Q: How does a binder grip a mostly helical surface where aromatic and other nonpolar side chains lie among charges of both signs? That is the problem at this site on a DUF503 domain-containing protein.

The target is: MALGYVGVLTVRLEMPWVSNLKEKRALVRPVVERLKVRFPLTVARLDGLDAHDWEVIGVATISNDYQWVEETLKMAADYIAAEGPYRVAEESVEITVLGDGEELDEDDEE

The starting nanobody is: DVQLQASGGGSVQAGGSLRLSCVASQNIDDFFGMGWYRQVPGSQRERVALIMDDVTKYAGSVEGRFTISRDNAKNSIYLQMNNLKPEDSAVYYCRAYSWGSYWGQGTQVTVSS

A: It has to cover nonpolar surface without stranding charges away from water or a partner. All structures and binding effects here are computed, not measured. Numbering runs sequentially along each chain, not by an antibody scheme.

Q: What does p.Val55Tyr do in the binder's CDR2?

A: The starting design has no reliable pose, so Val55's partners are unknown. The variant is less likely to bind, by the model, and its placement is equally unresolved.

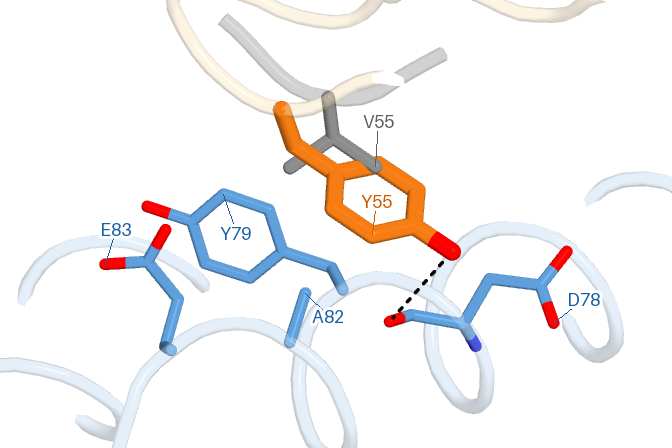
The swap p.Val55Tyr, with the old side chain gray, the new one orange, and target Asp78, Tyr79, Ala82 and Glu83 blue. In every panel, a dashed line is a polar contact in that particular model; the text goes by what most predictions agree on, which may be fewer bonds.

Q: And p.Leu50Phe, also in CDR2?

A: Leu50's contacts are unknown too. The model makes binding less likely. A rigid ring may fit poorly here, but no dependable structure shows that.

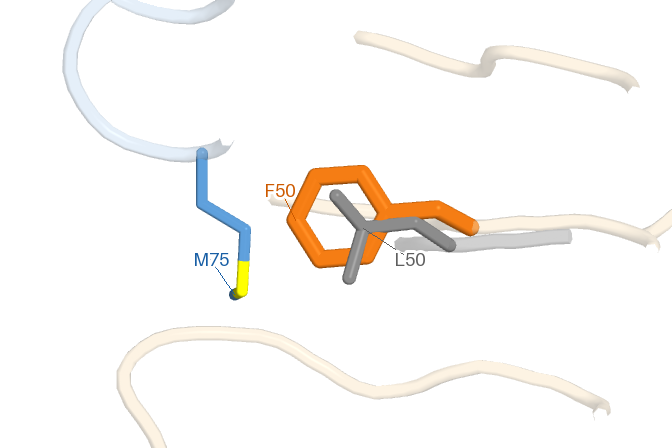
The swap p.Leu50Phe beside target Met75.

Q: What about p.Phe32Tyr in CDR1 with p.Lys57His in CDR2?

A: Neither original residue can be placed against the target. Predicted binding becomes less likely, and the added hydroxyl cannot be judged separately from the lost lysine.

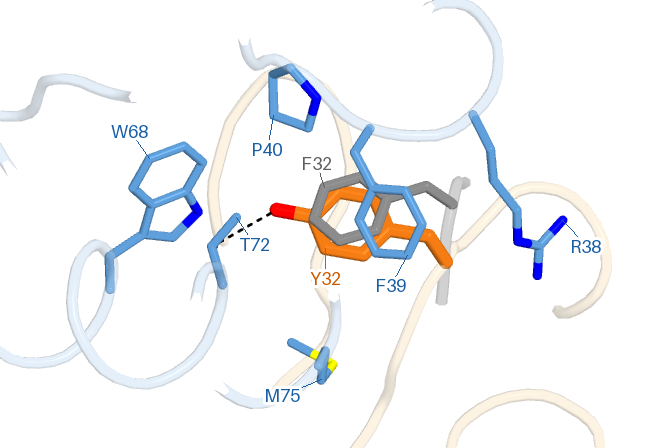
The swap p.Phe32Tyr among target Arg38, Phe39, Pro40, Trp68, Thr72 and Met75.

Q: And p.Phe32Ile alone?

A: Phe32 still has no assignable partners. This variant is less likely to bind, by the model. An unmodified phenyl ring may be preferred, though the pose remains uncertain.

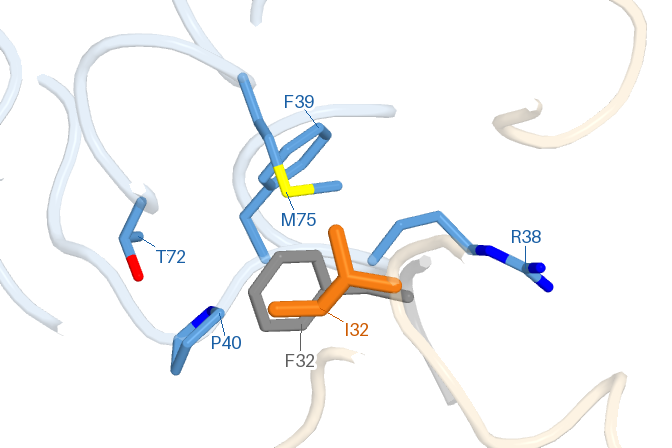
The swap p.Phe32Ile near target Arg38, Phe39, Pro40, Thr72 and Met75.

Q: How does p.Ser98Thr fare in CDR3?

A: What Ser98 touches is unclear. The model rates binding less likely, with no trustworthy contacts to explain the cost of an extra methyl group.

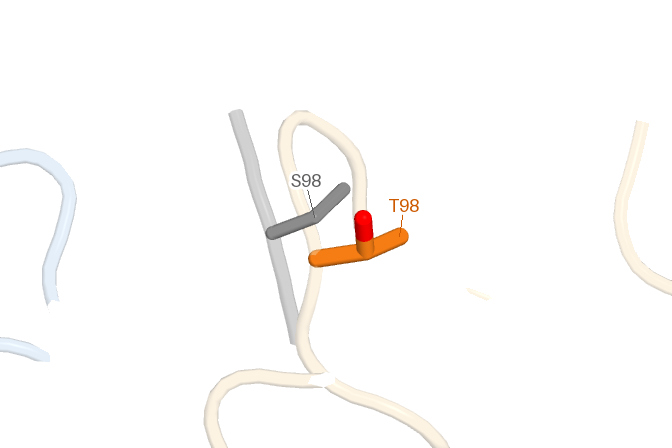
The swap p.Ser98Thr, with no target residue close enough to draw.

Q: What about p.Lys57Tyr?

A: Lys57's surroundings are unresolved. With tyrosine, binding is predicted to be less likely. Losing the positive charge could matter, but the binder remains unplaced.

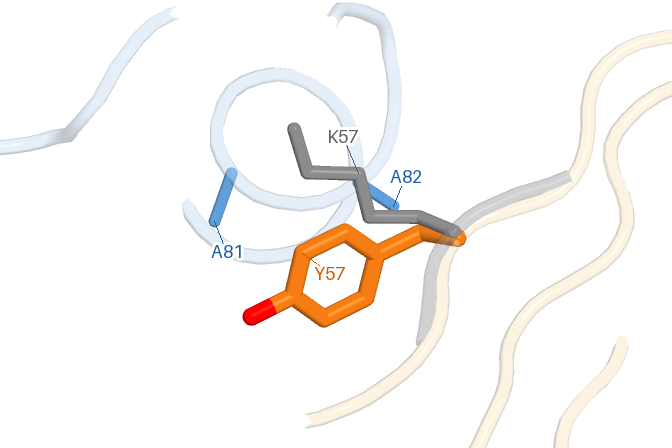
The swap p.Lys57Tyr near target Ala81 and Ala82, with the old binder laid onto the new pose.

Q: And p.Asp29Asn in CDR1?

A: Asp29 has no established partner. The variant is about as likely to bind, by the model, and is not kept. Removing the charge does not settle the pose.

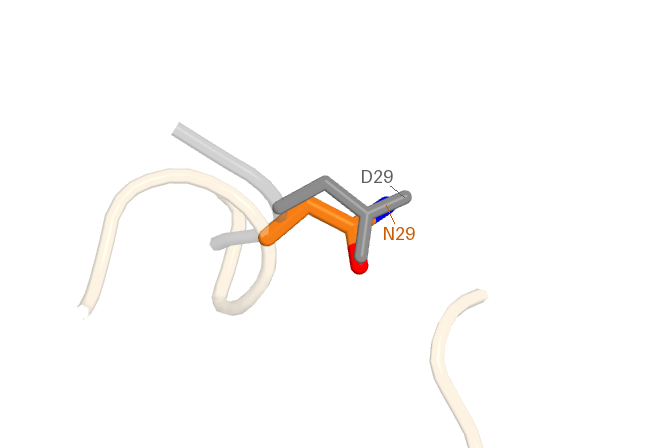
The swap p.Asp29Asn, with no target residue within drawing range.

Q: What does p.Val55Phe do?

A: Val55's contacts remain undefined, and the modelled likelihood of binding is essentially unchanged. Tyrosine's hydroxyl may therefore have been the earlier liability, though neither pose is reliable. Valine stays.

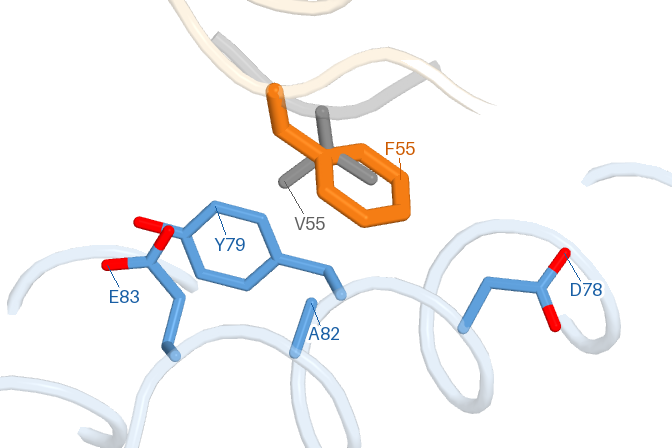
The swap p.Val55Phe beside target Asp78, Tyr79, Ala82 and Glu83.

Q: And p.Lys57Met?

A: Again, lysine's partners are unknown. The model finds binding less likely, without a firm pose. Methionine is similarly long but neutral, which suggests the charge matters. The starting design remains the incumbent.

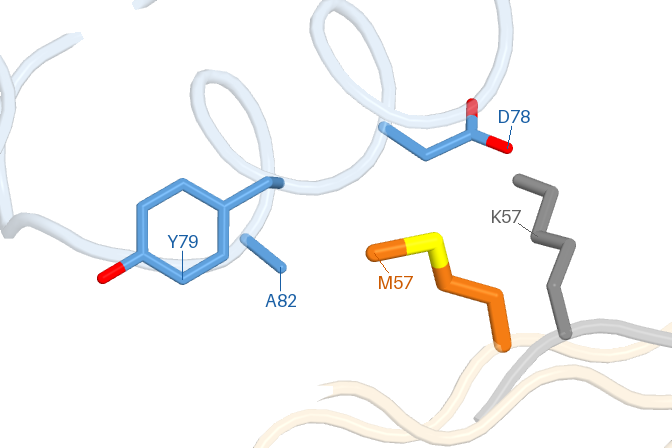
The swap p.Lys57Met near target Asp78, Tyr79 and Ala82.

Q: What about p.Gly100Gln in CDR3?

A: Gly100 has no known contacts. The variant is far more likely to bind, by the model, and becomes the incumbent. A credible pose emerges, yet Gln100 only grazes target Trp68, too little to explain the gain. Replacing flexible glycine may instead restrain the loop in a useful shape.

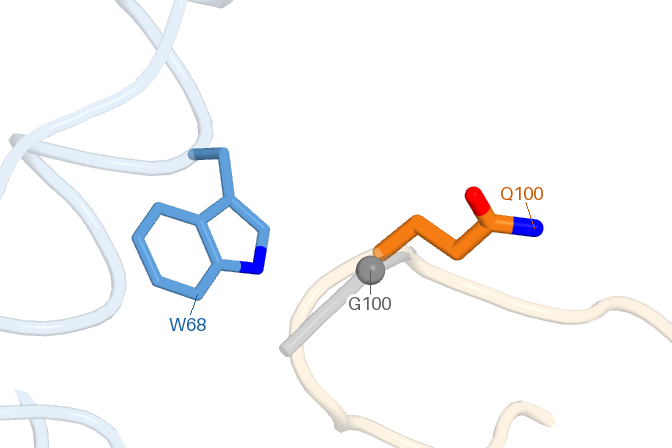
The swap p.Gly100Gln beside target Trp68.

Q: On that background, what does p.Asp29Gly do?

A: Asp29 makes a backbone hydrogen bond to target Arg38. Predicted binding is less likely with glycine. That bond survives, but binder Asp53 loses its hydrogen bond and packing with target Tyr79, and binder Arg47 approaches the likewise positive target Lys74. A looser CDR1 may shift the whole interface.

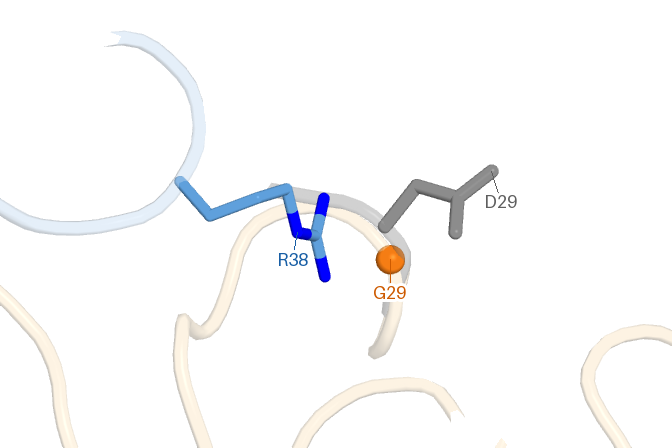
The swap p.Asp29Gly beside target Arg38.

Q: And p.Asp29Ser with p.Val55Leu?

A: Asp29 has that same backbone bond, while Val55 rests against target Tyr79 and Ala82. The pair is less likely to bind, by the model. Both replacements keep those contacts, but binder Asp53 leaves target Tyr79 for target Arg38. That shift may contribute, though neither swap can be singled out.

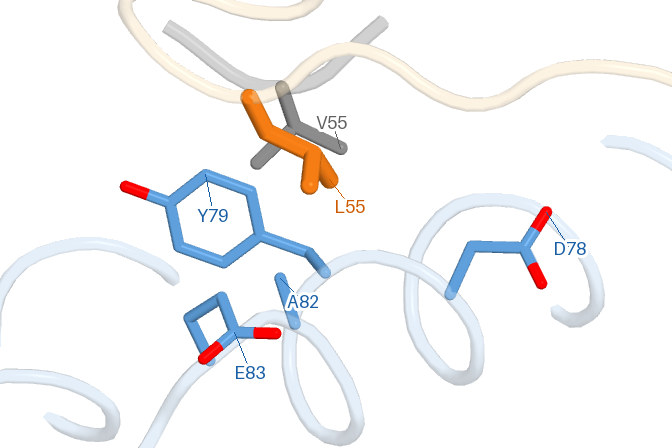
The swap p.Val55Leu near target Asp78, Tyr79, Ala82 and Glu83.

Q: What happens in the round with p.Lys57Asn?

A: Lys57 lies against target Asp78 and forms a salt bridge with it. Binding becomes far less likely, by the model, and the pose is no longer reliable. Short, neutral asparagine cannot make that bridge. A need for a long, positive side chain would fit all the replacements tried here.

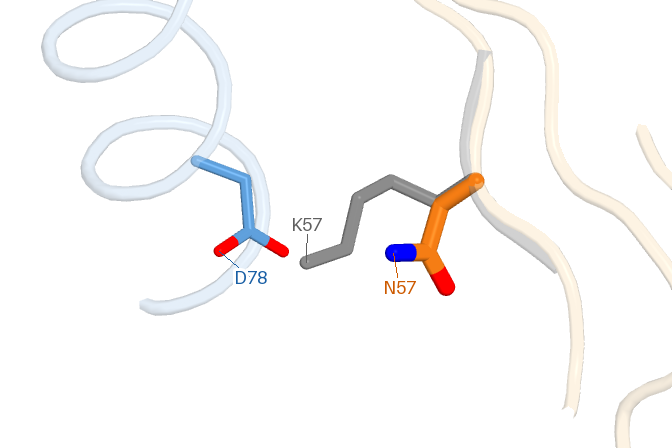
The swap p.Lys57Asn beside target Asp78, with the variant laid onto the earlier design's pose.

Q: And p.Trp99Ile in CDR3?

A: Trp99 sits against target Pro40. The model finds this variant more likely to bind, so it joins Gln100 in the incumbent. Ile99 merely brushes target Trp68, but binder Phe32 now packs against that ring. Removing bulk may let neighbouring residues seat better.

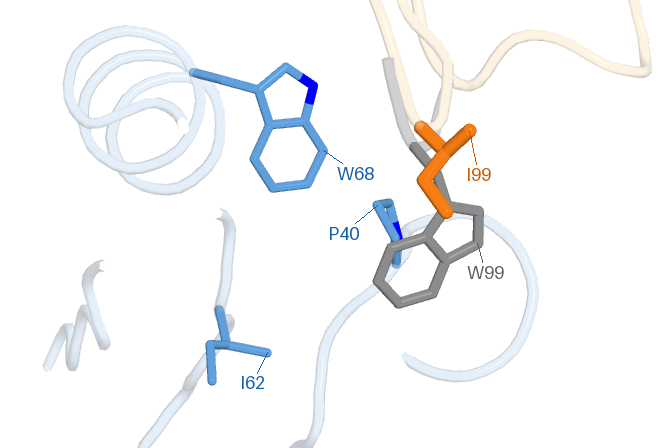
The swap p.Trp99Ile near target Pro40, Ile62 and Trp68.

Q: What about p.Arg95Lys, in the same loop?

A: Arg95 forms a salt bridge with target Glu71. With lysine, binding is predicted to be more likely, and the swap is carried forward. The bridge persists, while binder Tyr37 and Tyr97 gain hydrogen bonds to that glutamate, Tyr97 also packing against it. The smaller charged tip plausibly leaves them room.

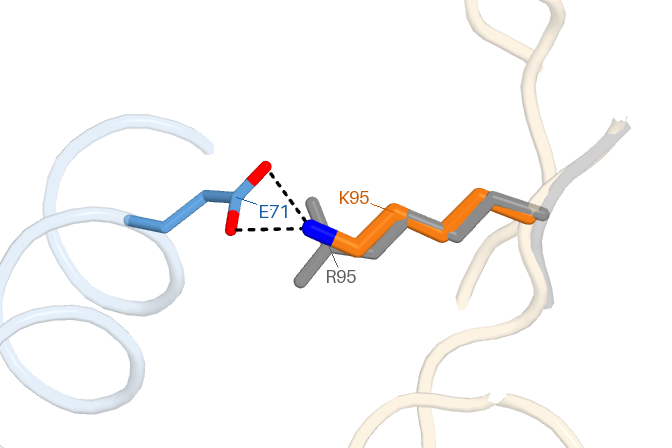
The swap p.Arg95Lys beside target Glu71.

Q: And p.Asp53Trp with p.Asp54Glu in CDR2?

A: Asp53 touches and hydrogen-bonds to target Tyr79, while Asp54 lies near another acid, target Glu83. The pair is more likely to bind, by the model, and enters the incumbent. Trp53 lies against target Arg38, and Glu54 forms a salt bridge with that arginine, although it also contacts target Glu83. Binder Met52 gains packing with target Asp78.

Meanwhile, target Arg38 loses its backbone hydrogen bonds with binder Asp29 and Phe31, and its salt bridge with Asp29. An aromatic face plus a longer acid may hold the arginine better, but neither swap earns the credit alone.

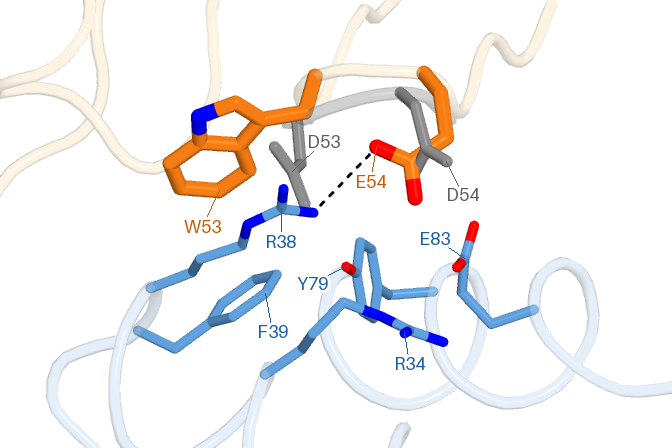
The swaps p.Asp53Trp and p.Asp54Glu among target Arg34, Arg38, Phe39, Tyr79 and Glu83.

Q: How does the round with p.Trp53Asp and p.Val55Ile go?

A: Trp53 leans on target Arg38, and Val55 on target Tyr79, Ala82 and Glu83. The model makes binding less likely. Ile55 keeps valine's partners, while Asp53 forms salt bridges with target Arg34 and Arg38 and a hydrogen bond with target Tyr79. The CDR1 backbone bonds return, and binder Lys57 regains a bridge to target Asp78.

However, binder Met52 loses its packing with target Asp78 and Tyr79, and binder Glu54 loses its bridge. These losses may outweigh the new polar contacts, which must compete with water. The two swaps' effects cannot be separated.

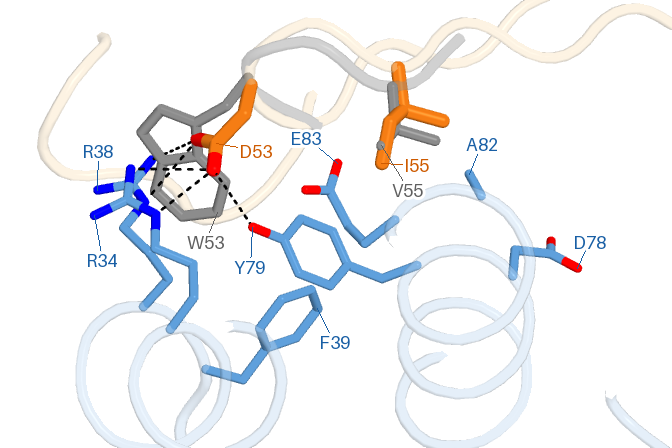
The swaps p.Trp53Asp and p.Val55Ile among target Arg34, Arg38, Tyr79, Ala82 and Glu83.

Q: And p.Glu54Pro with p.Ile99Asn?

A: Glu54 bridges to target Arg38 and contacts target Glu83, while Ile99 skims target Trp68. This variant is far less likely to bind, by the model. Pro54 scarcely reaches target Arg34 and Glu83, and Asn99 only brushes target Trp68. The CDR1 backbone bonds return, but binder Lys57 nears the positive target Lys74. The lost bridge, proline's backbone constraint or the added polarity at position 99 could each contribute.

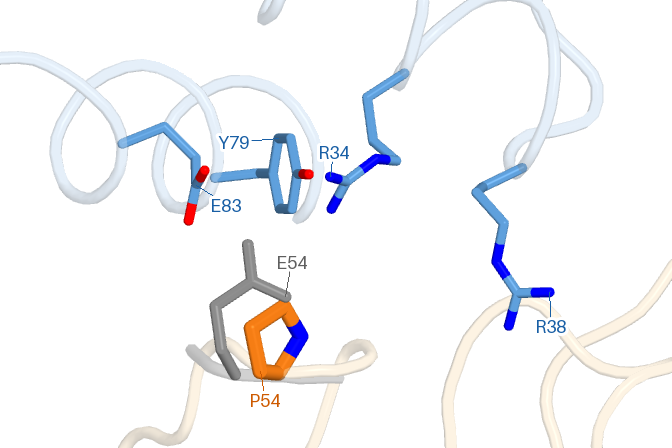
The swap p.Glu54Pro near target Arg34, Arg38, Tyr79 and Glu83.

Q: Which design comes out best overall?

A: The one carrying p.Asp53Trp, p.Asp54Glu, p.Arg95Lys, p.Trp99Ile and p.Gly100Gln. By the model, it is far more likely to bind than the start, and its interface is confidently predicted.

Its sequence is: DVQLQASGGGSVQAGGSLRLSCVASQNIDDFFGMGWYRQVPGSQRERVALIMWEVTKYAGSVEGRFTISRDNAKNSIYLQMNNLKPEDSAVYYCKAYSIQSYWGQGTQVTVSS

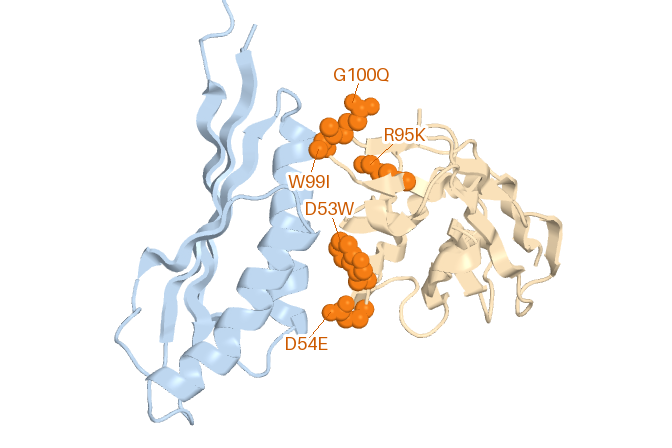
The whole final complex, with the target pale blue, the binder pale orange, and side chains that differ from the start as orange spheres.

Q: What does this target want from a binder?

A: The predictions favor a nonpolar centre flanked by matched charges. Binder Phe32 covers target Phe39, Pro40, Trp68, Thr72 and Met75. Binder Leu50, Met52 and Tyr97 also gather around that methionine, while compact binder Val55 meets target Tyr79, Ala82 and Glu83.

Around this centre, they favor lysines at binder positions 57 and 95, facing target Asp78 and Glu71 respectively, and the binder's Trp53 and Glu54 together at target Arg38. In CDR3, where Ser98 makes a backbone hydrogen bond to target Trp68, they favor Ile99 and Gln100, perhaps for loop shape more than direct contact.

They argue against replacing binder Lys57, Phe32 or Leu50 with the residues tried, and against glycine at 29, tyrosine at 55, threonine at 98, or proline at 54 combined with asparagine at 99. Extra salt bridges and hydrogen bonds do not guarantee better predicted binding when packing is lost along the way.